# A nanobody against a tail assembly chaperone

## How does the starting design sit on its target?

The starting design is a 114-residue nanobody, and its target is a tail assembly chaperone from Oxalobacteraceae, or possibly one domain of it.

Target: MSNLKKYALIPTAVHQLRDGNDELMFADGADGKPDPTKPMNVHVFGPGTKVYAKAKAAQANRNMDRYKKKGKSDLSAEDQTKDTADFLAAVTDRFENIEVDELTDKALFMAVYSDLEVCFIPAQLDKLLSDTANFTKASPTA

Starting nanobody: QVQLVETGGGLVQPGGSLRLSCTASGFDFDANAMTWYRQAPGKQRELVAVIFDSDDLTNYTDSVRGRFTISRDNTKNMVYLQMNSLKPEDTAVYYCNVLFRNSWGQGTQVTVSS

Backbone model:
């Protein structure tokens, strides 16, 4: 038994999306207005999981393959958008109250993360995932 | 300039098959998700299928799942829609597009009738 286990990261986190004005996002209710009972949430696998590790490895492999084919030192803007969407979709468990047509599962995630008109969404998830504090248990102090 | 040309529509009997093609130019085809939409008379345009280049990820609206197959050929910049077990309810003008783009071409008419 590792005495480090009590410091282990929590495997998942839930993040409610905020819009470009930093306001919490909700799906519309029957009246066409935001419904506080329908928060737009994203569930993600954190850096302490095998899902995340596989996604990072896949990202590195895609970047290596692109470099070999193009011979370029820099990614284009379209390449960067696609790379970010691929990574985030791989670590996304599910959405709540987020819709793009009738898309489901990974296709839905890819559509959302690829949409430049909501570019603040992938930015929020990148920030969430980069801070391990978002995946920690309460401190075992005192 | 984005250019998308749909072909392959026609008249077919219920239960028949048809294959639509879309030739794309003027954008980075490999970096973009491609879609098929359709519009029946008097109805709003609706998503039929989407295909991403990442791992050939596809998705379909429920009414066509299991009957239609979207595919792409990145070497030819083409998108396809194989339509099997066609029903009168599939009668519509079918449009190819880049995901989230709101400018539409002429489309190709598919008519399923006895």
């Amino acid at each position: 038994m590792s005495n480090l286990k009590k410091y282990a990261l929590i495997p998942t986190a839930v993040h409610q999306l905020r819009d470009g004005n930093d306001e919490l996002m909700f799906a519309d209710g029957a009246d066409g207005k935001p419904d506080p009972t329908k928060p737009m949430n994203v569930h993600v696998f954190g850096p302490g999981t095998k899902v995340y590790a596989k996604a990072k490895a896949a990202q590195a492999n895609r970047n290596m393959d692109r470099y070999k084919k193009k011979g370029k030192s820099d990614l284009s803007a379209e390449d960067q958008t696609k790379d970010t969407a691929d990574f985030l979709a791989a670590v996304t468990d599910r959405f709540e109250n987020i819709e793009v047509d009738e898309l489901t599962d990974k296709a839905l995630f890819m559509a959302v993360y690829s949409d430049l008109e909501v570019c603040f969404i992938p930015a929020q998830l990148d920030k969430l995932l980069s801070d391990t504090a978002n995946f920690t248990k309460a401190s075992p102090t005192a | 300039q984005v250019q998308l040309v749909e072909t392959g529509g026609g008249l077919v009997q219920p239960g028949g098959s048809l294959r639509l093609s879309c030739t794309a130019s003027g954008f980075d085809f490999d970096a973009n998700a491609m879609t098929w939409y359709r519009q029946a008379p008097g109805k709003q345009r609706e998503l039929v299928a989407v295909i991403f280049d990442s791992d050939d990820l596809t998705n379909y609206t429920d009414s066509v799942r299991g009957r239609f197959t979207i595919s792409r050929d990145n070497t030819k910049n083409m998108v396809y829609l194989q339509m099997n077990s066609l029903k009168p309810e599939d009668t519509a003008v079918y449009y190819c597009n880049v995901l989230f783009r709101n400018s539409w071409g002429q489309g190709t008419q598919v008519t399923v009738s006895s």

Nothing here is measured in a lab: the structures and outcomes are all computed. Numbering runs sequentially along each chain and follows no antibody scheme.

In CDR2, the nanobody's Phe52 and Leu57 lie against a target helix bearing Lys106, Ala107, Met110 and Ala111. From CDR3, Leu99 and Phe100 also reach the target's Ala111. The nanobody's Leu47, Val50 and Asn59 meet Leu103 in a neighbouring target loop, which takes hydrogen bonds from Tyr37, Asn59, Thr61 and Asp62. On another target helix, Lys82 touches the nanobody's Asp53, while Glu78 and Asp79 lie close to its similarly charged Asp28.

Every substitution is in the nanobody, and each mutant is compared with the parent, the best design so far.

## Aspartate 55 to glutamine and asparagine 59 to tyrosine

What is the binding outcome of this pair? A large predicted reduction.

In the parent's CDR2, Asp55 has no lasting contact, while Asn59 rests on the target's Leu103 and Ala107 and hydrogen-bonds to Thr104. The mutant cannot be placed with confidence. Tyrosine may be too bulky to keep those bonds, though either substitution could be responsible.

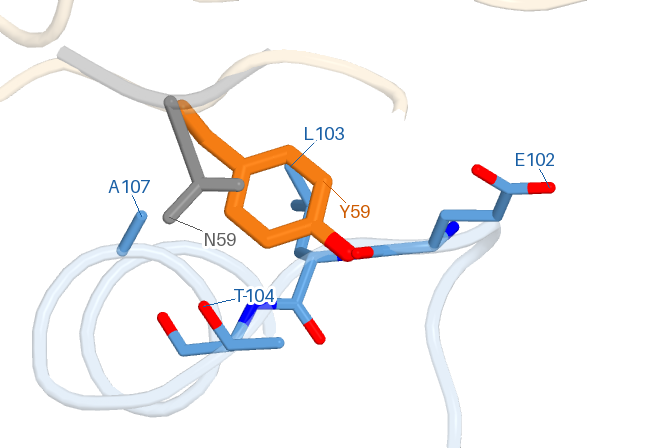
Asparagine 59 to tyrosine, overlaid on the parent's pose, with the old side chain gray, the new one orange and the target's Glu102, Leu103, Thr104 and Ala107 blue. Dashes in these pictures mark polar contacts in a single prediction; the text counts only contacts that most of the models share.

## Valine 50 to leucine and serine 54 to glutamate

Do these CDR2 substitutions make binding tighter, looser or the same? Much looser, by prediction.

Val50 sits against the target's Leu103, and Ser54 only grazes its Lys82 and Asp86. No reliable pose emerges for the mutant. Leucine might crowd the loop, or glutamate might repel Asp86.

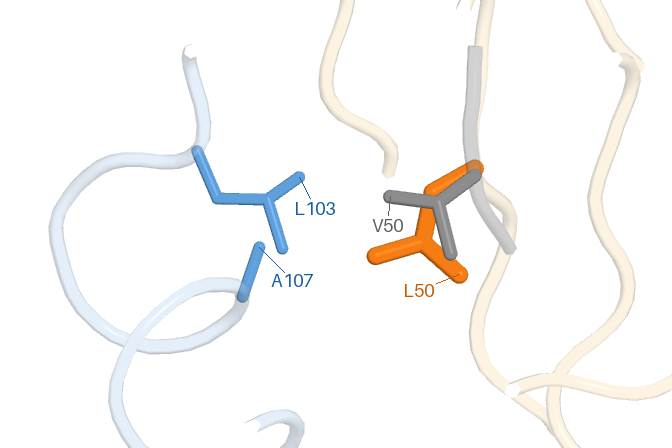
Valine 50 to leucine, beside the target's Leu103 and Ala107.

## Valine 50 to tryptophan and asparagine 59 to leucine

Is this pair likely to reinforce the interaction? No, it is predicted to undermine it severely.

Both original residues touch the target's Leu103. Tryptophan needs far more room than valine, and leucine's side chain cannot hydrogen-bond to Thr104. Either could explain why the mutant finds no convincing position.

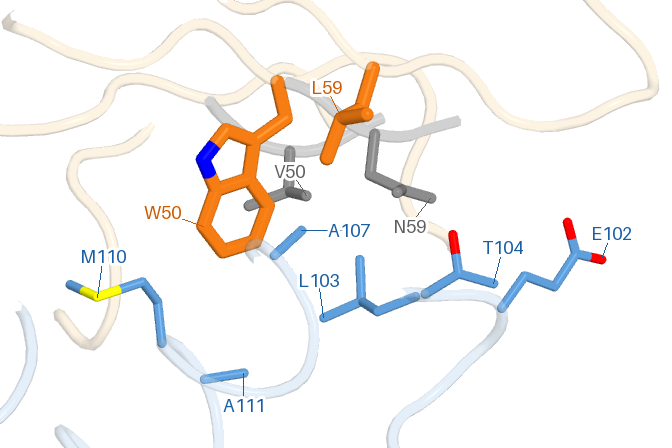
Valine 50 to tryptophan and asparagine 59 to leucine, near the target's Leu103, Thr104, Ala107 and Met110.

## Asparagine 59 to aspartate

If the budget covers only mutants that improve binding, does this one qualify? It does: predicted binding goes up, and it becomes the parent.

Like asparagine, Asp59 rests on the target's Leu103 and Ala107 and hydrogen-bonds to both the backbone and side chain of Thr104. The unchanged contacts do not explain the gain. A charged acceptor of nearly the same shape may simply make stronger bonds.

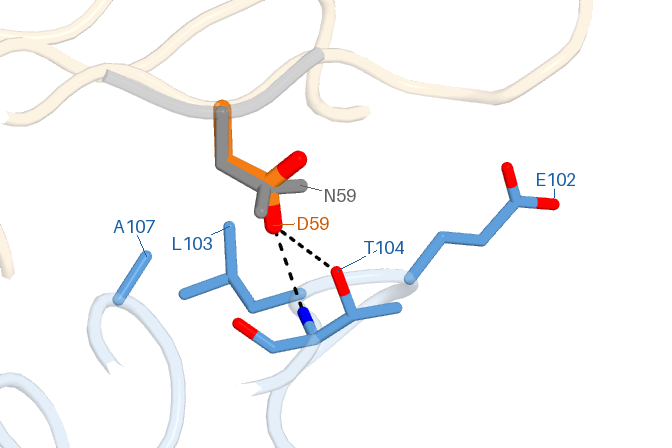
Asparagine 59 to aspartate, with the target's Glu102, Leu103, Thr104 and Ala107.

## Phenylalanine 100 to valine

What does this CDR3 substitution do to binding? It brings a steep predicted drop.

The parent's Phe100 lies against the target's Ala111 and Asp115. With valine there, the complex has no dependable pose, perhaps because a short, branched side chain cannot cover the same surface.

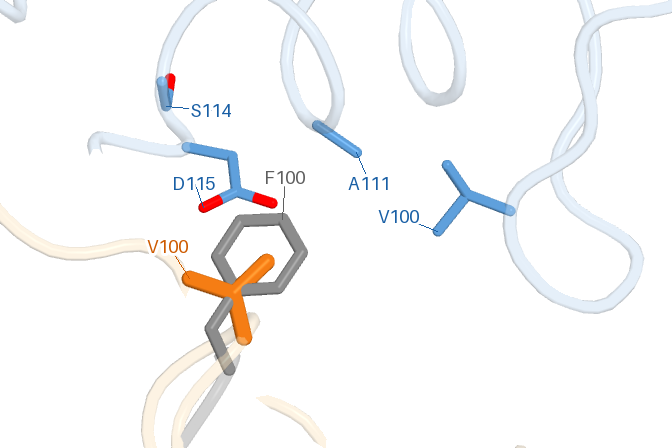
Phenylalanine 100 to valine, with the target's Val100, Ala111, Ser114 and Asp115.

## Leucine 57 to tyrosine and leucine 99 to tyrosine

What is the verdict on these two: tighter, looser or the same? Far looser, as modelled.

Leu57 covers the target's Lys106, Ala107 and Met110, and Leu99 meets its Ala111. The mutant's placement is uncertain. Rigid rings may fit this helix poorly, but the pair does not reveal which position objects.

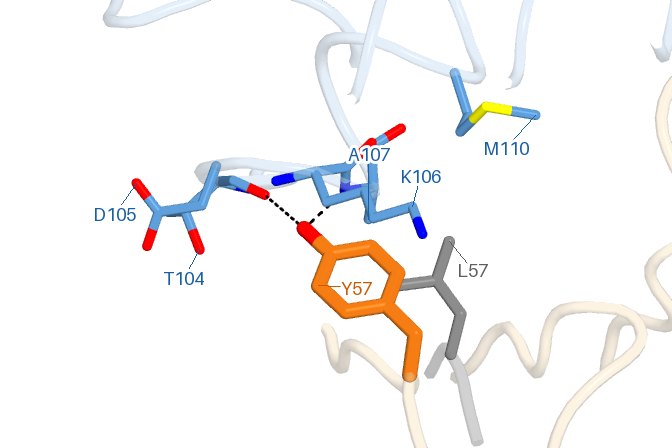
Leucine 57 to tyrosine, near the target's Lys106, Ala107 and Met110.

## Asparagine 32 to isoleucine and aspartate 53 to serine

Should these substitutions strengthen the interaction? Yes, it is likely reinforced in the prediction, and both carry forward.

In CDR1, Asn32 has no consistent contact, whereas Ile32 leans on the target's Glu78. Ser53 still touches the target's Lys82 but gives up the salt bridge that Asp53 makes in the parent. That bridge is apparently dispensable, although neither substitution can be credited alone.

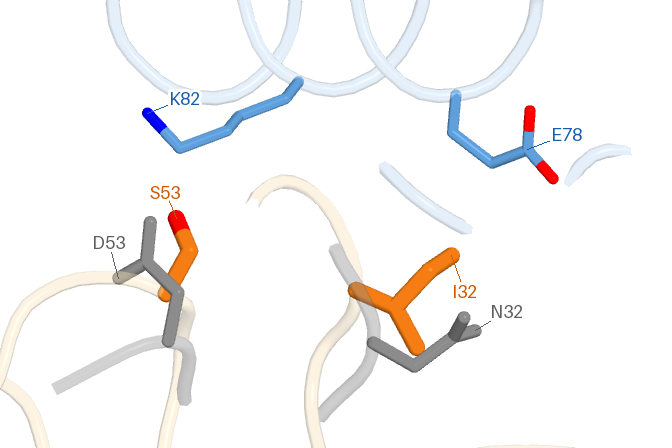
Asparagine 32 to isoleucine and aspartate 53 to serine, with the target's Glu78 and Lys82.

## Phenylalanine 100 to histidine

Would this mutant earn a place in a budget reserved for better binders? It would: computed binding rises, making it the new parent.

His100 keeps a ring against the target's Ala111 and Asp115 and adds a hydrogen bond to the Ala111 backbone. That bond plausibly outweighs the loss of packing between position 100 and the target's Val100, and between the nanobody's Val50 and the target's Leu103.

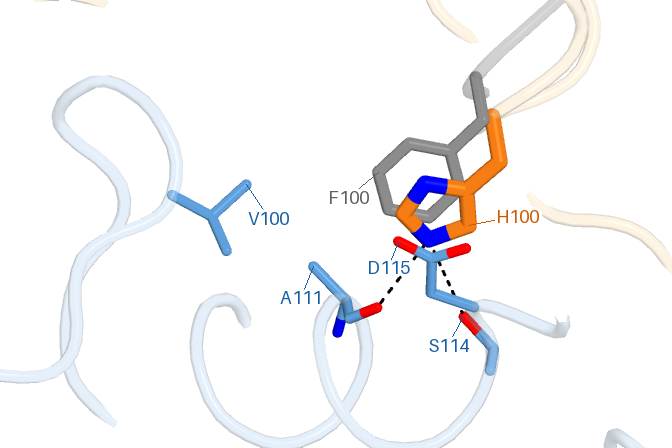
Phenylalanine 100 to histidine, with the target's Val100, Ala111, Ser114 and Asp115.

## Histidine 100 to asparagine

How does binding respond to this substitution? With a predicted reduction, so histidine stays.

Asn100 keeps the backbone hydrogen bond and touches the target's Asp115, but no longer packs against Ala111. Elsewhere, the nanobody's Tyr37 gains a bond to the target's Asp101, while Leu57 loses Met110. The site seems to reward a ring and a hydrogen bond together.

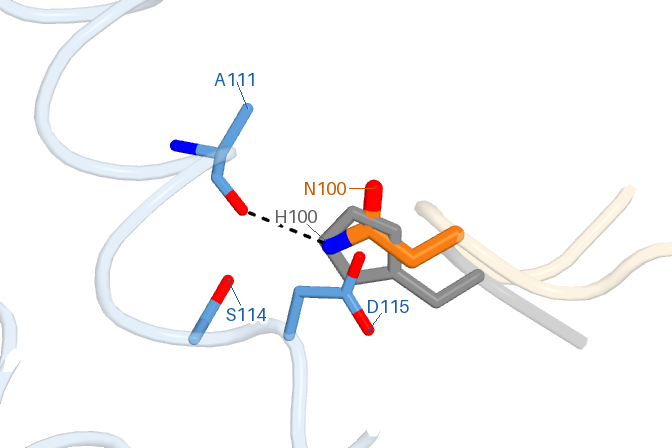
Histidine 100 to asparagine, with the target's Ala111, Ser114 and Asp115.

## Leucine 57 to tryptophan

Is this mutant tighter, looser or the same? It is expected to be much looser.

Leucine fits against the target's Lys106, Ala107 and Met110, while tryptophan leaves the nanobody without a credible pose. Its broad double ring probably cannot settle into the same space.

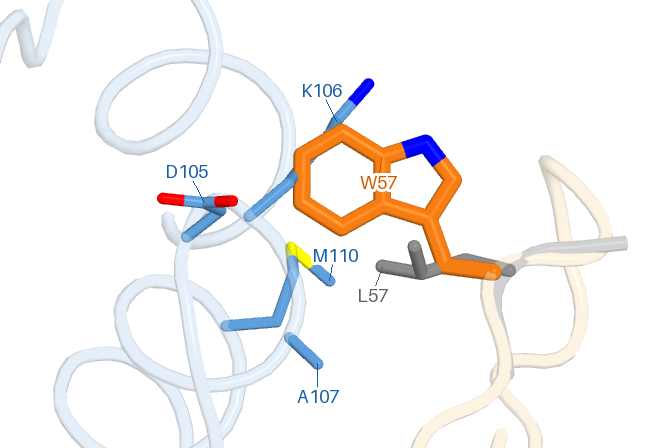
Leucine 57 to tryptophan, overlaid on the parent's pose, with the target's Asp105, Lys106, Ala107 and Met110.

## Aspartate 59 to asparagine and histidine 100 to phenylalanine

Is restoring these two starting residues likely to reinforce the interaction? No, the prediction is that it greatly weakens it.

Asn59 keeps its packing but loses the bond to the target's Thr104 backbone. Phe100 regains the target's Val100 but cannot bond to the Ala111 backbone. Their shares of the loss are unknown, but the result agrees with the earlier single substitutions and suggests that these bonds matter.

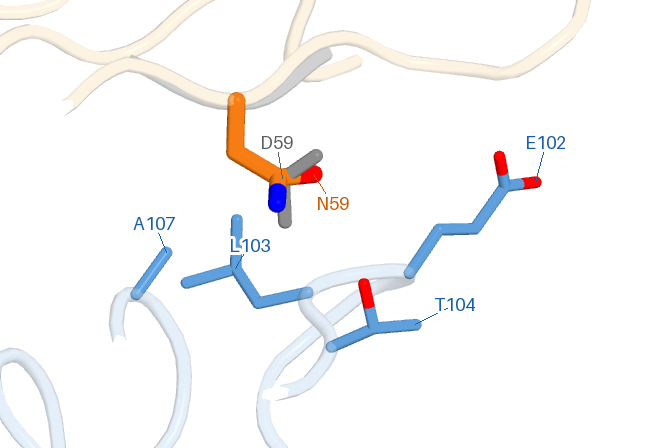
Aspartate 59 to asparagine, with the target's Glu102, Leu103, Thr104 and Ala107.

## Leucine 57 to alanine

Does this one qualify if only improved binding is worth paying for? It does not: predicted binding falls sharply.

Alanine removes most of the side chain that covers the target's Lys106, Ala107 and Met110, and no trustworthy pose remains. Since tryptophan also fares badly, the position appears to need something close to leucine's size and shape.

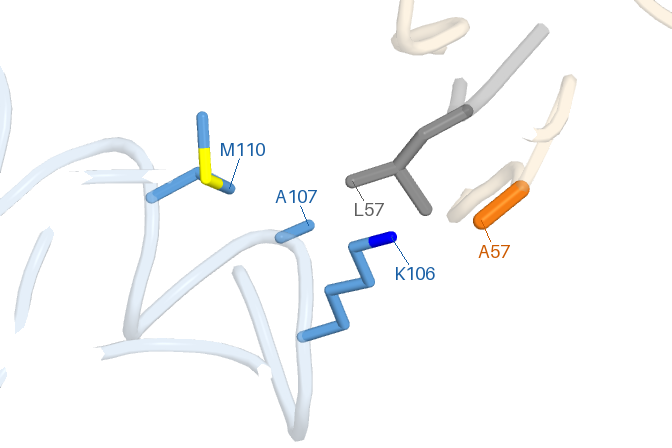
Leucine 57 to alanine, with the target's Lys106, Ala107 and Met110.

## Aspartate 28 to glutamine and valine 50 to isoleucine

What is the outcome for binding here? A predicted reduction.

In the parent's CDR1, Asp28 forms a salt bridge with the target's Lys70, bonds to Ser76 and touches Glu78, though it sits near the acidic Asp79. Gln28 bonds to Ser76 and Asp79 but loses the bridge and the Glu78 packing. Ile50 meets the target's Leu103 more fully than valine, and Tyr37 gains a bond to the target's Asp101. The lost bridge may outweigh these gains, though isoleucine could also be at fault.

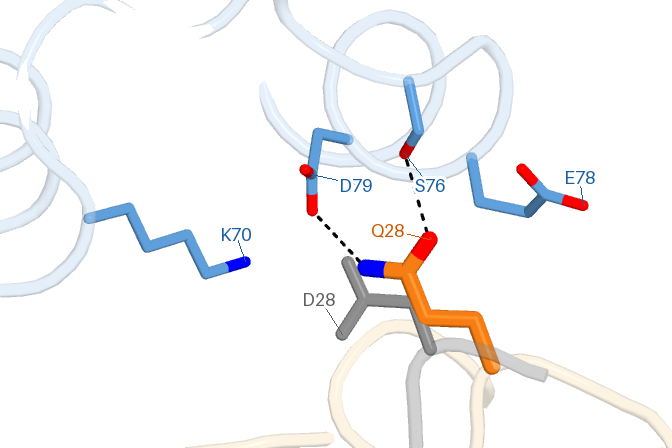
Aspartate 28 to glutamine, with the target's Lys70, Ser76, Glu78 and Asp79.

## Isoleucine 32 to asparagine and aspartate 56 to asparagine

Does this pair leave binding tighter, looser or unchanged? Tighter, by prediction, and the mutant becomes the parent.

Position 32 returns to its starting residue and now hydrogen-bonds to the target's Glu78, which isoleucine merely touches. Position 56 in CDR2 has no persistent contact either way. The nanobody's Asp28 loses the target's Ser76 and Glu78, and Leu57 loses Met110. The new bond may help, as may shedding a negative charge near an acid-rich surface, but the effects cannot be separated.

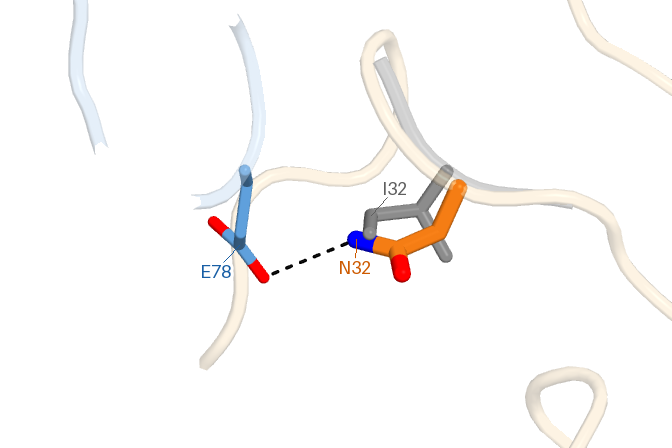
Isoleucine 32 to asparagine, with the target's Glu78.

## Leucine 57 to phenylalanine and leucine 99 to lysine

Are these substitutions likely to reinforce the interaction? No, they are predicted to undermine it badly.

The parent's Leu57 rests on the target's Lys106 and Ala107, and Leu99 on its Ala111. The mutant has no well-defined pose. A ring may again misfit at 57, or lysine's charge may be unwelcome against alanine.

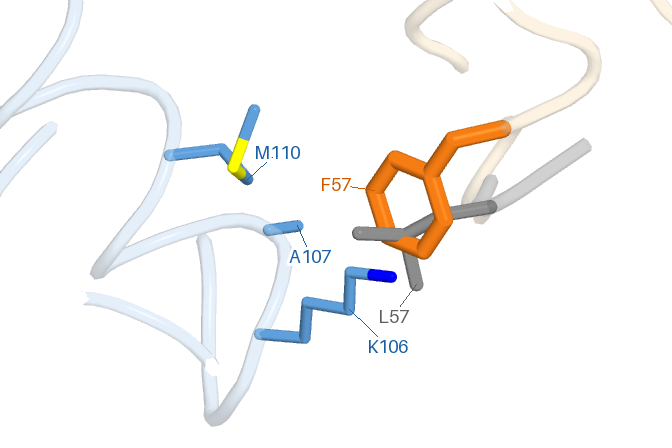
Leucine 57 to phenylalanine, with the target's Lys106, Ala107 and Met110.

## Which design comes out best?

The best overall is the mutant that introduces Asn32 and Asn56: QVQLVETGGGLVQPGGSLRLSCTASGFDFDANAMTWYRQAPGKQRELVAVIFSSDNLTDYTDSVRGRFTISRDNTKNMVYLQMNSLKPEDTAVYYCNVLHRNSWGQGTQVTVSS

It differs from the start by aspartate 53 to serine, aspartate 56 to asparagine, asparagine 59 to aspartate and phenylalanine 100 to histidine. Its predicted binding is far better, and its interface is modelled with confidence.

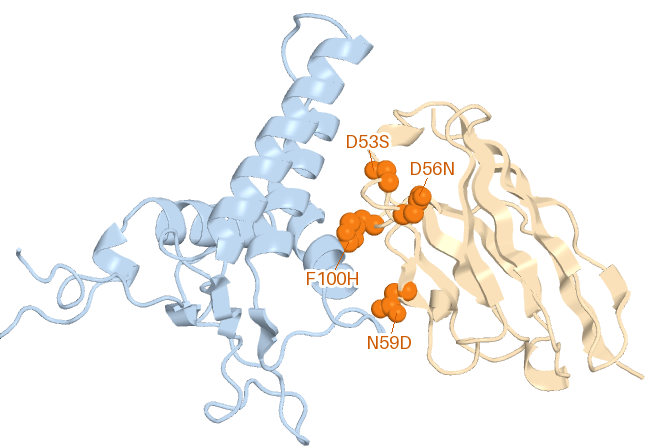
The final complex, with the target pale blue, the nanobody pale orange and the side chains that differ from the start as orange spheres.

## What does this target want from a binder?

The predictions favor well-fitted hydrophobic packing on the target helix from Lys106 to Ala111, flanked by hydrogen bonds. The clearest preferences in the nanobody are leucine at 57, a compact charged acceptor at 59 for the target's Thr104, and histidine at 100, whose polar ring both covers Ala111 and bonds to its backbone. Phe52 and Leu99 complete the packing on the helix.

Around this core, the best model pairs the nanobody's Asp28 with the target's Lys70, Asn32 with Glu78, Ser54 with Lys82 and Asp86, and Asp55 with Lys106. Leu47, Thr61 and Asp62 hold the target loop from Asp101 to Leu103. These pairings are less well established, since none is tested alone.

The predictions argue against alanine or a large ring at 57, and against giving up the ring at 100. They also discourage enlarging 50 or replacing Asp59 or Leu99 with the residues tried in their place, though that evidence comes from paired substitutions.